A helical surface that mixes nonpolar side chains with amides and charges poses a double problem: a binder has to cover the greasy parts without stranding the polar groups beside them. The surface here belongs to a WXG100 family type VII secretion target from Mycobacterium, and the binder is a nanobody.

Target sequence: MSSIKLTPEQLRAEQRIALNNIERVQAIAASIANKAQGIVGSWDGPARIAAQKSIAEIADGLNKVSTNQIVIADWLGKLASERQDIV

Starting nanobody: QVQLVESGGGSVQAGGSLRLSCAASGNTSSIKTMGWFRQGPGKEREGVASINTRGGSTYYTDSVKGRFTISQDNAKNTIYLQMNSLKPEDTAMYFCAGGRLNVFGIILPSIYNYWGRGTQVTVSS

Backbone model:
């Protein structure tokens, strides 16, 4: 098989690699957010609440961006199924 | 390393209700999203509802909005699907699934890593 065109098996492998990488990125982002929440948790008053809200909003935004990458990875699996020509 | 066990399926008349349960065991701390999928005869598996285990955000496919409610009991590592106003079109094998990704507004089988064996729901006219 030419290296230009991926087989269904190769497409599914690329999908799993992409999903695994997205998981790693989400884990790093969560680790940073959890550490930041721990640091600001000792603060007093409105500054603590505002900081905690900002950290949560940033983490949420990163997860929303990764959803677009998840949709692309899912498309690889759909392409693999089309090349398989399965019922 | 993660096991999901569904229960609560059965037969019911149209308009009736059922409550499905899914208990998770093993390395459940790796699970970020849980959900329910269903597969009718001769059809592809479709997403029904999902819940993010942290924060409790929920998502539903359009055909079940207002009738089905997904919920969780974190102390028991269990999710539920309350199914009200059931229709014959809801007849399917229902599967519990768990995933390691956080997702927003999508319910795709490809992103779930762990699957239960399924429980049958049959809605008769």
């Amino acid at each position: 098989m030419s290296s230009i065109k991926l087989t269904p098996e190769q497409l599914r492998a690329e999908q799993r690699i992409a999903l695994n990488n997205i998981e790693r990125v989400q884990a790093i982002a969560a680790s940073i957010a959890n550490k930041a929440q721990g640091i600001v948790g000792s603060w007093d008053g409105p500054a603590r609440i505002a900081a905690q809200k900002s950290i949560a909003e940033i983490a949420d935004g990163l997860n929303k961006v990764s959803t677009n990458q998840i949709v692309i990875a899912d498309w690889l699996g759909k392409l693999a199924s089309e090349r398989q020509d399965i019922v | 390393q993660v096991q999901l066990v569904e229960s609560g399926g059965g037969s019911v008349q149209a308009g009736g209700s059922l409550r499905l349960s899914c208990a998770a065991s093993g390395n459940t701390s790796s699970i970020k999203t849980m959900g329910w999928f269903r597969q009718g005869p001769g059809k592809e598996r479709e997403g029904v509802a999902s819940i993010n285990t942290r924060g409790g955000s929920t998502y539903y496919t359009d055909s079940v909005k207002g009738r089905f409610t997904i919920s969780q009991d974190n102390a028991k590592n269990t999710i539920y699907l309350q199914m009200n106003s059931l229709k014959p079109e809801d007849t399917a094998m229902y599967f519990c699934a768990g995933g390691r990704l956080n997702v927003f507004g999508i319910i795709l089988p490809s992103i779930y890593n762990y699957w239960g064996r399924g429980t049958q729901v049959t809605v008769s006219s």

Residues are numbered sequentially along each chain, not by an antibody scheme. All structures, and every gain or loss in binding, are computed predictions that no measurement has confirmed.

The starting nanobody reaches the target through CDR3. Its R100 forms a salt bridge with target E23, and L101 lies against I22, E23 and I70. The backbones of N102 and F104 hydrogen-bond to target Q26 and T67, while I106 rests on T67, L108 on D74 and I111 on I70. S110 also hydrogen-bonds to D74. Each design is compared with the parent, the best sequence so far. Edits always name nanobody residues, in CDR3 unless noted.

L108K is predicted to weaken binding greatly. The leucine lies against target D74, so a lysine might seem to offer a salt bridge, but the model finds no reliable pose. The position may need nonpolar bulk more than it needs a complementary charge.

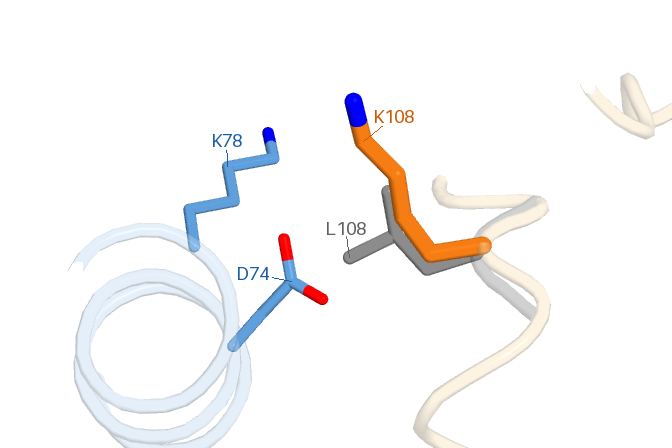
L108K laid onto the parent's pose near target D74 and K78, with the old side chain gray, the new one orange and target residues blue. The close-ups each come from a single predicted structure, whose polar contacts are dashed; a bond that most other predictions lack is treated as absent in the text.

With N102T, predicted binding is essentially unchanged. Threonine keeps the backbone hydrogen bond to target Q26 and the contact with N63, so the asparagine amide appears dispensable. The starting sequence remains the parent.

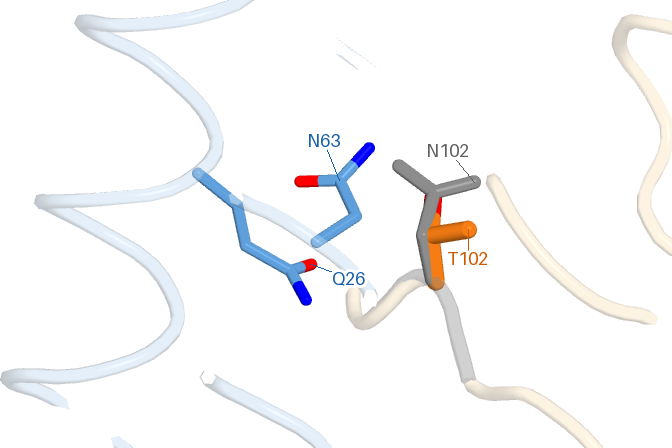
N102T beside target Q26 and N63.

N102V is more likely to bind, by the model. Valine makes the same contacts with target Q26 and N63, and nanobody I111 loses its hold on I70, so the contacts alone do not explain the gain. Valine is shaped like threonine but lacks the hydroxyl, and a nonpolar group may be cheaper to bury here. This design becomes the parent.

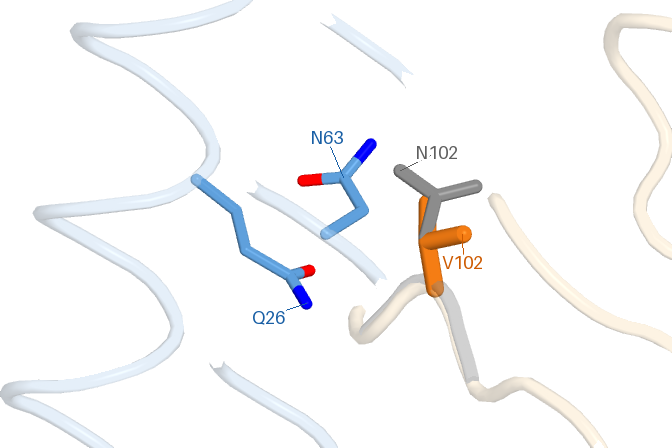
N102V with target Q26 and N63.

F104L is predicted to strengthen binding. Like the phenylalanine, leucine lies against target N63 and K64 and hydrogen-bonds to T67 through its backbone. Elsewhere, CDR2 residue R54 gains a hydrogen bond to target N34 and L108 reaches V71, while I106 eases away from T67. The smaller side chain may let the nanobody seat differently. The edit is carried forward.

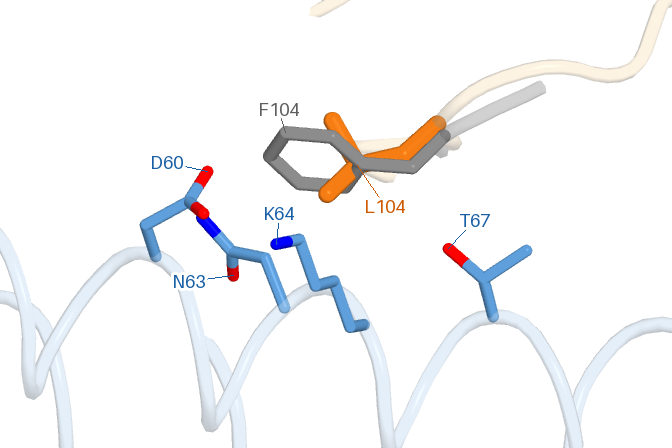
F104L among target D60, N63, K64 and T67.

I106D/L108F is predicted to bind much worse. In the parent, I106 only grazes target T67 and V71, and L108 covers V71 and D74. The variant has no dependable pose. A carboxylate near the nonpolar V71 could be costly, as could a rigid ring in the leucine's place, and the two effects cannot be separated.

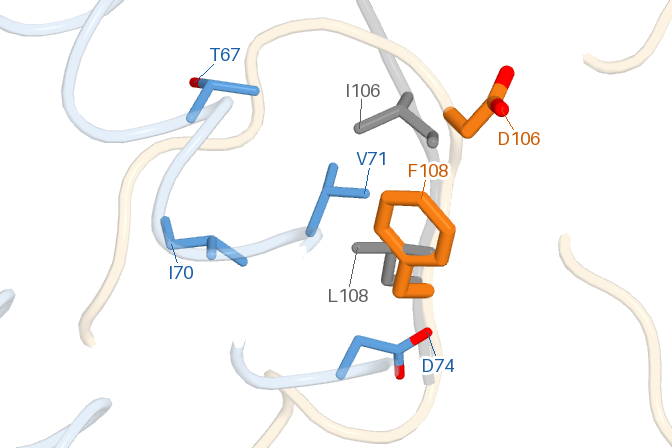
I106D/L108F laid onto the parent's pose near target T67, I70, V71 and D74.

The model rates I106P/S110G as more likely to bind. Proline sits firmly on target T67 and V71, which isoleucine only brushed. Glycine gives up the serine's hydrogen bond to D74 and just skims Q15 and D74, while neighboring I111 gains contact with L19 and I70. A stiffer backbone at one point and more freedom at another may help the loop fit, though neither edit can be credited alone. Both pass into the new parent.

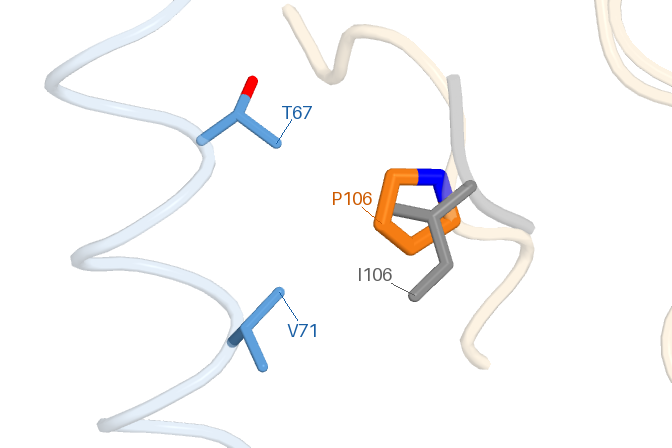
I106P against target T67 and V71.

P106K weakens predicted binding. Lysine still touches target V71 but loses T67. A compact nonpolar ring probably suits this spot better than a flexible, charged chain, and the parent keeps its proline.

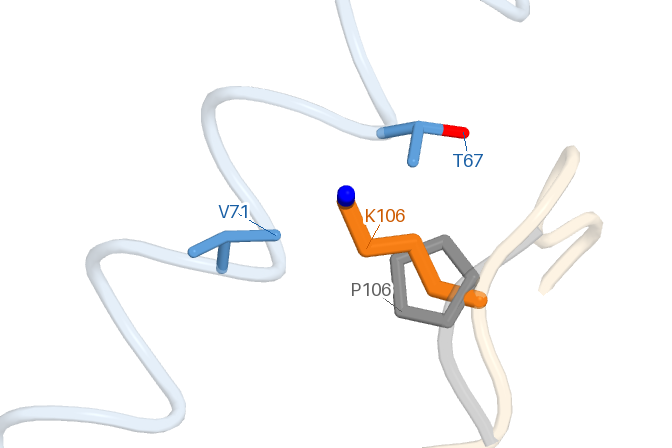
P106K beside target T67 and V71.

K32Y/P106N is far less likely to bind, by the model. K32, in CDR1, has no steady contact with the target, whereas P106 rests on target T67 and V71. No credible pose emerges for the variant. Losing the proline is a plausible cause, given the lysine result, but the tyrosine may contribute too.

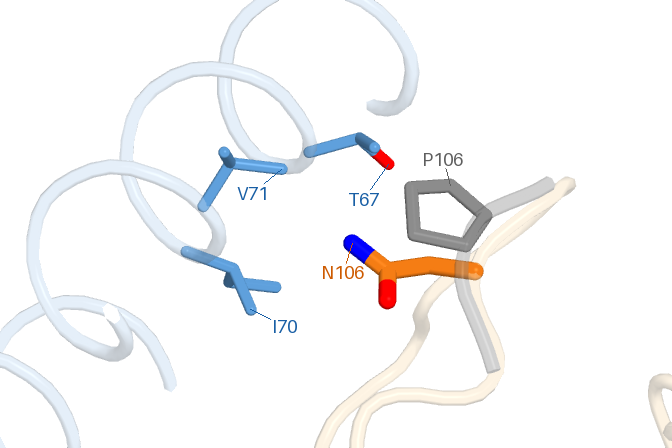
P106N laid onto the parent's pose near target T67, I70 and V71.

For I111K, the prediction is much weaker binding. The isoleucine lies against target L19, I70 and D74. With lysine, the nanobody adopts a different pose in which the new side chain forms a salt bridge with target D60. That ion pair apparently does not make up for leaving the hydrophobic patch.

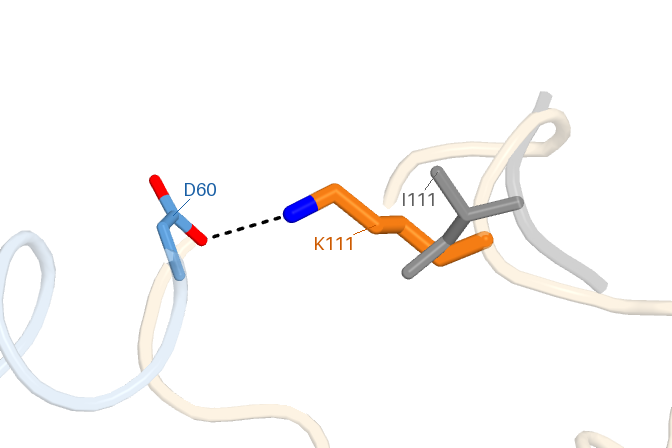
I111K near target D60, with the parent laid onto the new pose.

L108V/G110R is predicted to bind far worse. The parent's L108 covers target V71 and D74, and G110 passes lightly by Q15 and D74. The model cannot place the variant with confidence. Valine may be too short, or arginine too large for the glycine's space despite the nearby acid.

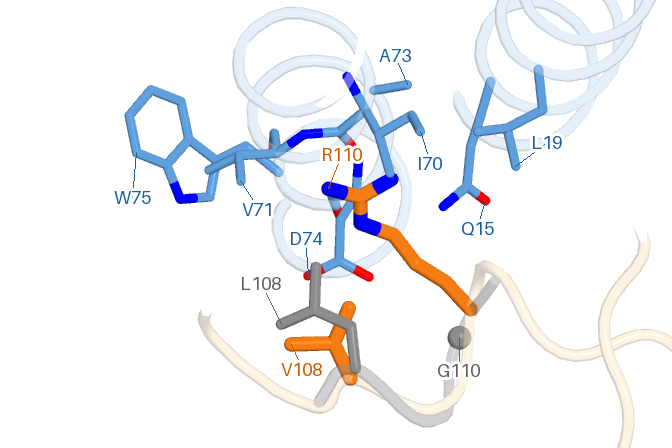
L108V/G110R laid onto the parent's pose among target Q15, L19, I70, V71, A73, D74 and W75.

L104G/G110V sharply lowers the modelled likelihood of binding. Glycine at 104 keeps the backbone hydrogen bond to target T67 but has no side chain to lay against N63 and K64. Valine at 110 gains contact with Q15, L19 and D74, yet nanobody V102 comes off N63, P106 off V71 and I111 off L19. Either edit could be loosening the loop, and the valine's new contacts do not compensate.

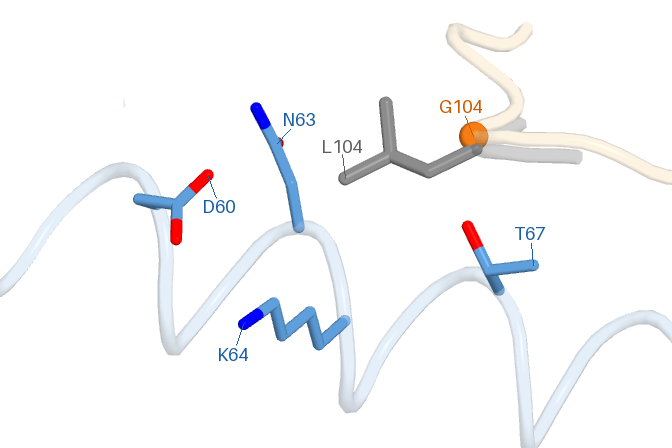
L104G with target D60, N63, K64 and T67.

V102L is predicted to bind about as well as the parent. Leucine preserves the backbone hydrogen bond to target Q26 and the contact with N63. The position seems to accept either aliphatic side chain without rewarding extra size, and valine stays.

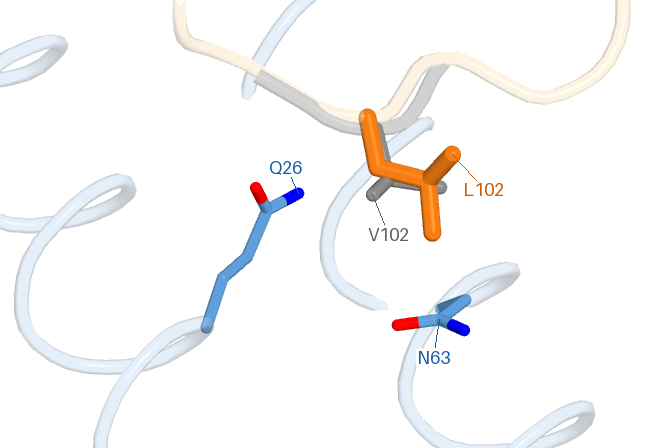
V102L beside target Q26 and N63.

L101F/L108Y is predicted to weaken binding severely. In the parent, L101 nestles among target L19, I22, E23 and I70, and L108 covers V71 and D74. With aromatic rings at both positions, no convincing pose is found. One or both sites may be unable to fit a broad, flat side chain.

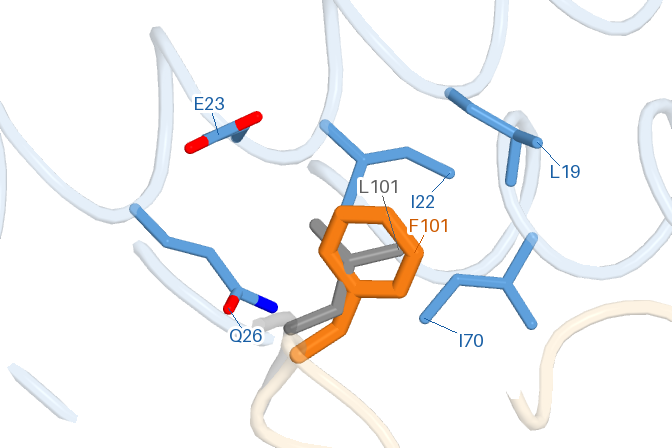
L101F among target L19, I22, E23, Q26 and I70.

R100Y/I111Y is much less likely to bind, by the model. The salt bridge to target E23 goes, as does the isoleucine's contact with L19, I70 and D74. In a different pose, Y100 lies against Q26, S66, T67 and I70, while Y111 meets A33, A56 and A59 and hydrogen-bonds to Q37 and, through backbone, N63. These new contacts seem a poor substitute for the original ones, though the blame cannot be assigned to either edit.

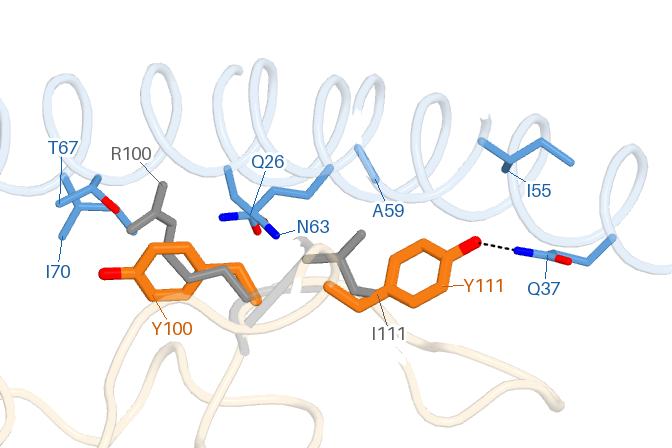
R100Y/I111Y with target Q26, Q37, I55, A59, N63, T67 and I70, the parent laid onto the new pose.

L104D is predicted to bind much worse. Leucine lies along target N63 and K64 with its backbone bonded to T67, and the aspartate variant has no reliable pose. Although K64 could in principle pair with an acid, the leucine probably uses the lysine's hydrocarbon stem. Nearby target D60 may also repel a carboxylate.

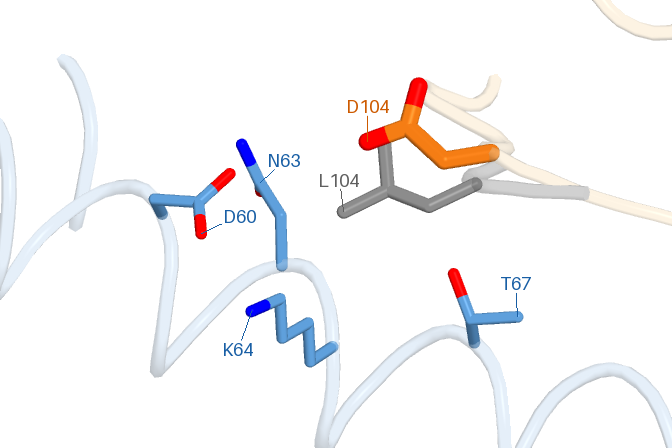
L104D laid onto the parent's pose near target D60, N63, K64 and T67.

L101T brings a large drop in predicted binding. Threonine retains target L19 but loses I22, E23 and I70, and the pose shifts. Nanobody R100 loses its salt bridge to E23, the backbone bond to Q26 passes from V102 to L104, and P106 and L108 move onto I70. The leucine appears to hold the loop in register, which a shorter, polar residue fails to do.

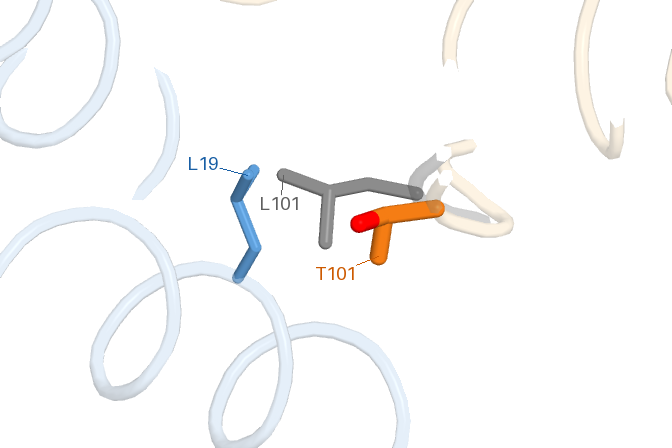
L101T near target L19, with the parent laid onto the new pose.

By the model, R100I is far less likely to bind. Arginine both rests against target E23 and pairs with its charge. Isoleucine cannot form that pair, and no trustworthy pose results. Nonpolar character, useful elsewhere in the loop, seems no replacement for this salt bridge.

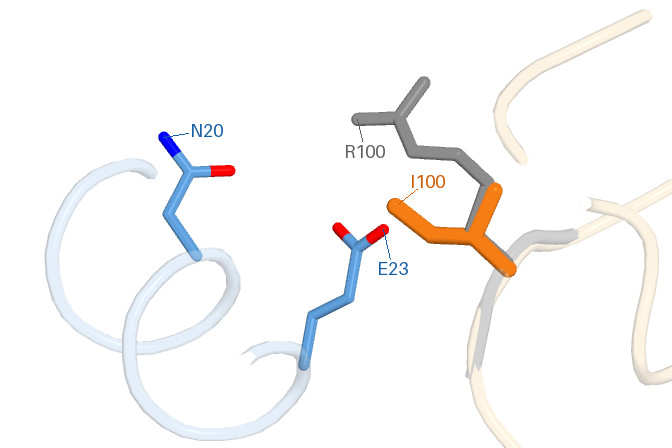
R100I laid onto the parent's pose near target N20 and E23.

L101V/V102T is predicted to bind far worse. Valine at 101 keeps only target L19, and T102 moves from Q26 and N63 to E23. In the shifted pose, nanobody R100 loses E23 and L104 leaves N63, while L104 and G110 make backbone hydrogen bonds to Q26 and Q15 and L108 reaches I70. The resemblance to L101T suggests that position 101 needs leucine's reach as well as its hydrophobicity, although the edit at 102 may share the cost.

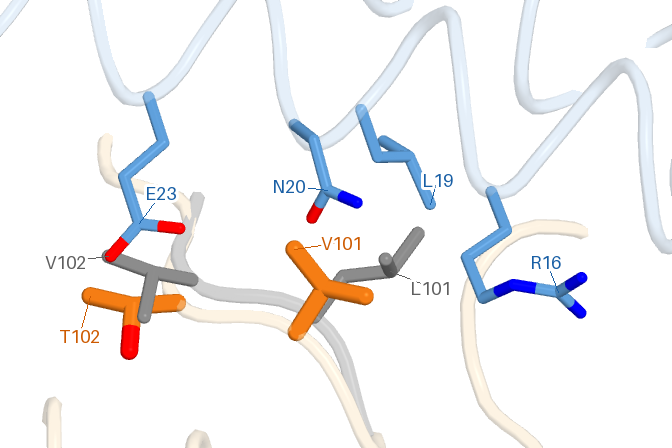
L101V/V102T with target R16, L19, N20 and E23, the parent laid onto the new pose.

The best design overall is N102V/F104L/I106P/S110G. It is predicted to bind far better than the starting nanobody, and its modelled interface is of moderate confidence.

Final sequence: QVQLVESGGGSVQAGGSLRLSCAASGNTSSIKTMGWFRQGPGKEREGVASINTRGGSTYYTDSVKGRFTISQDNAKNTIYLQMNSLKPEDTAMYFCAGGRLVVLGPILPGIYNYWGRGTQVTVSS

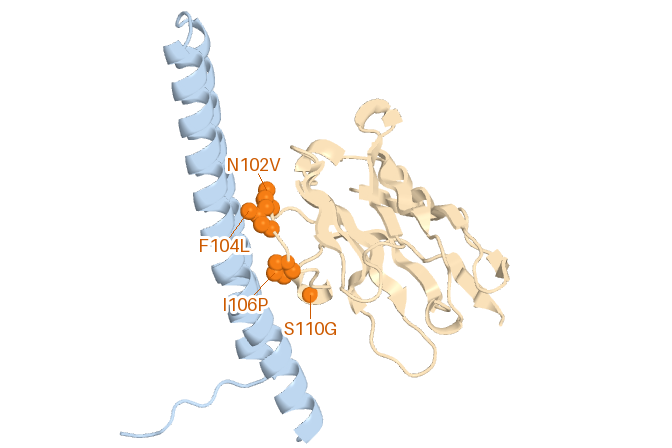
The final complex, with the target pale blue, the nanobody pale orange and side chains that differ from the start as orange spheres.

For this target, the predictions favor a CDR3 that lays aliphatic side chains along the helices and holds them in place with a salt bridge. That means arginine at 100 for target E23, with leucine at 101 and isoleucine at 111 on the patch around L19 and I70. Leucine suits 108, over V71 and D74. Valine or leucine at 102 and leucine at 104 cover the N63 region while their backbones bond to Q26 and T67. Proline at 106, on T67 and V71, is favored in combination with glycine at 110, and R54 in CDR2 adds a hydrogen bond to N34.

The predictions disfavor removing the arginine, shortening the leucine at 101, and placing charges at 104, 106, 108 or 111, even where an opposite charge on the target lies close by. Aromatics at 100, 101, 108 and 111 and larger residues at 110 also call for caution, though they appear only in paired edits.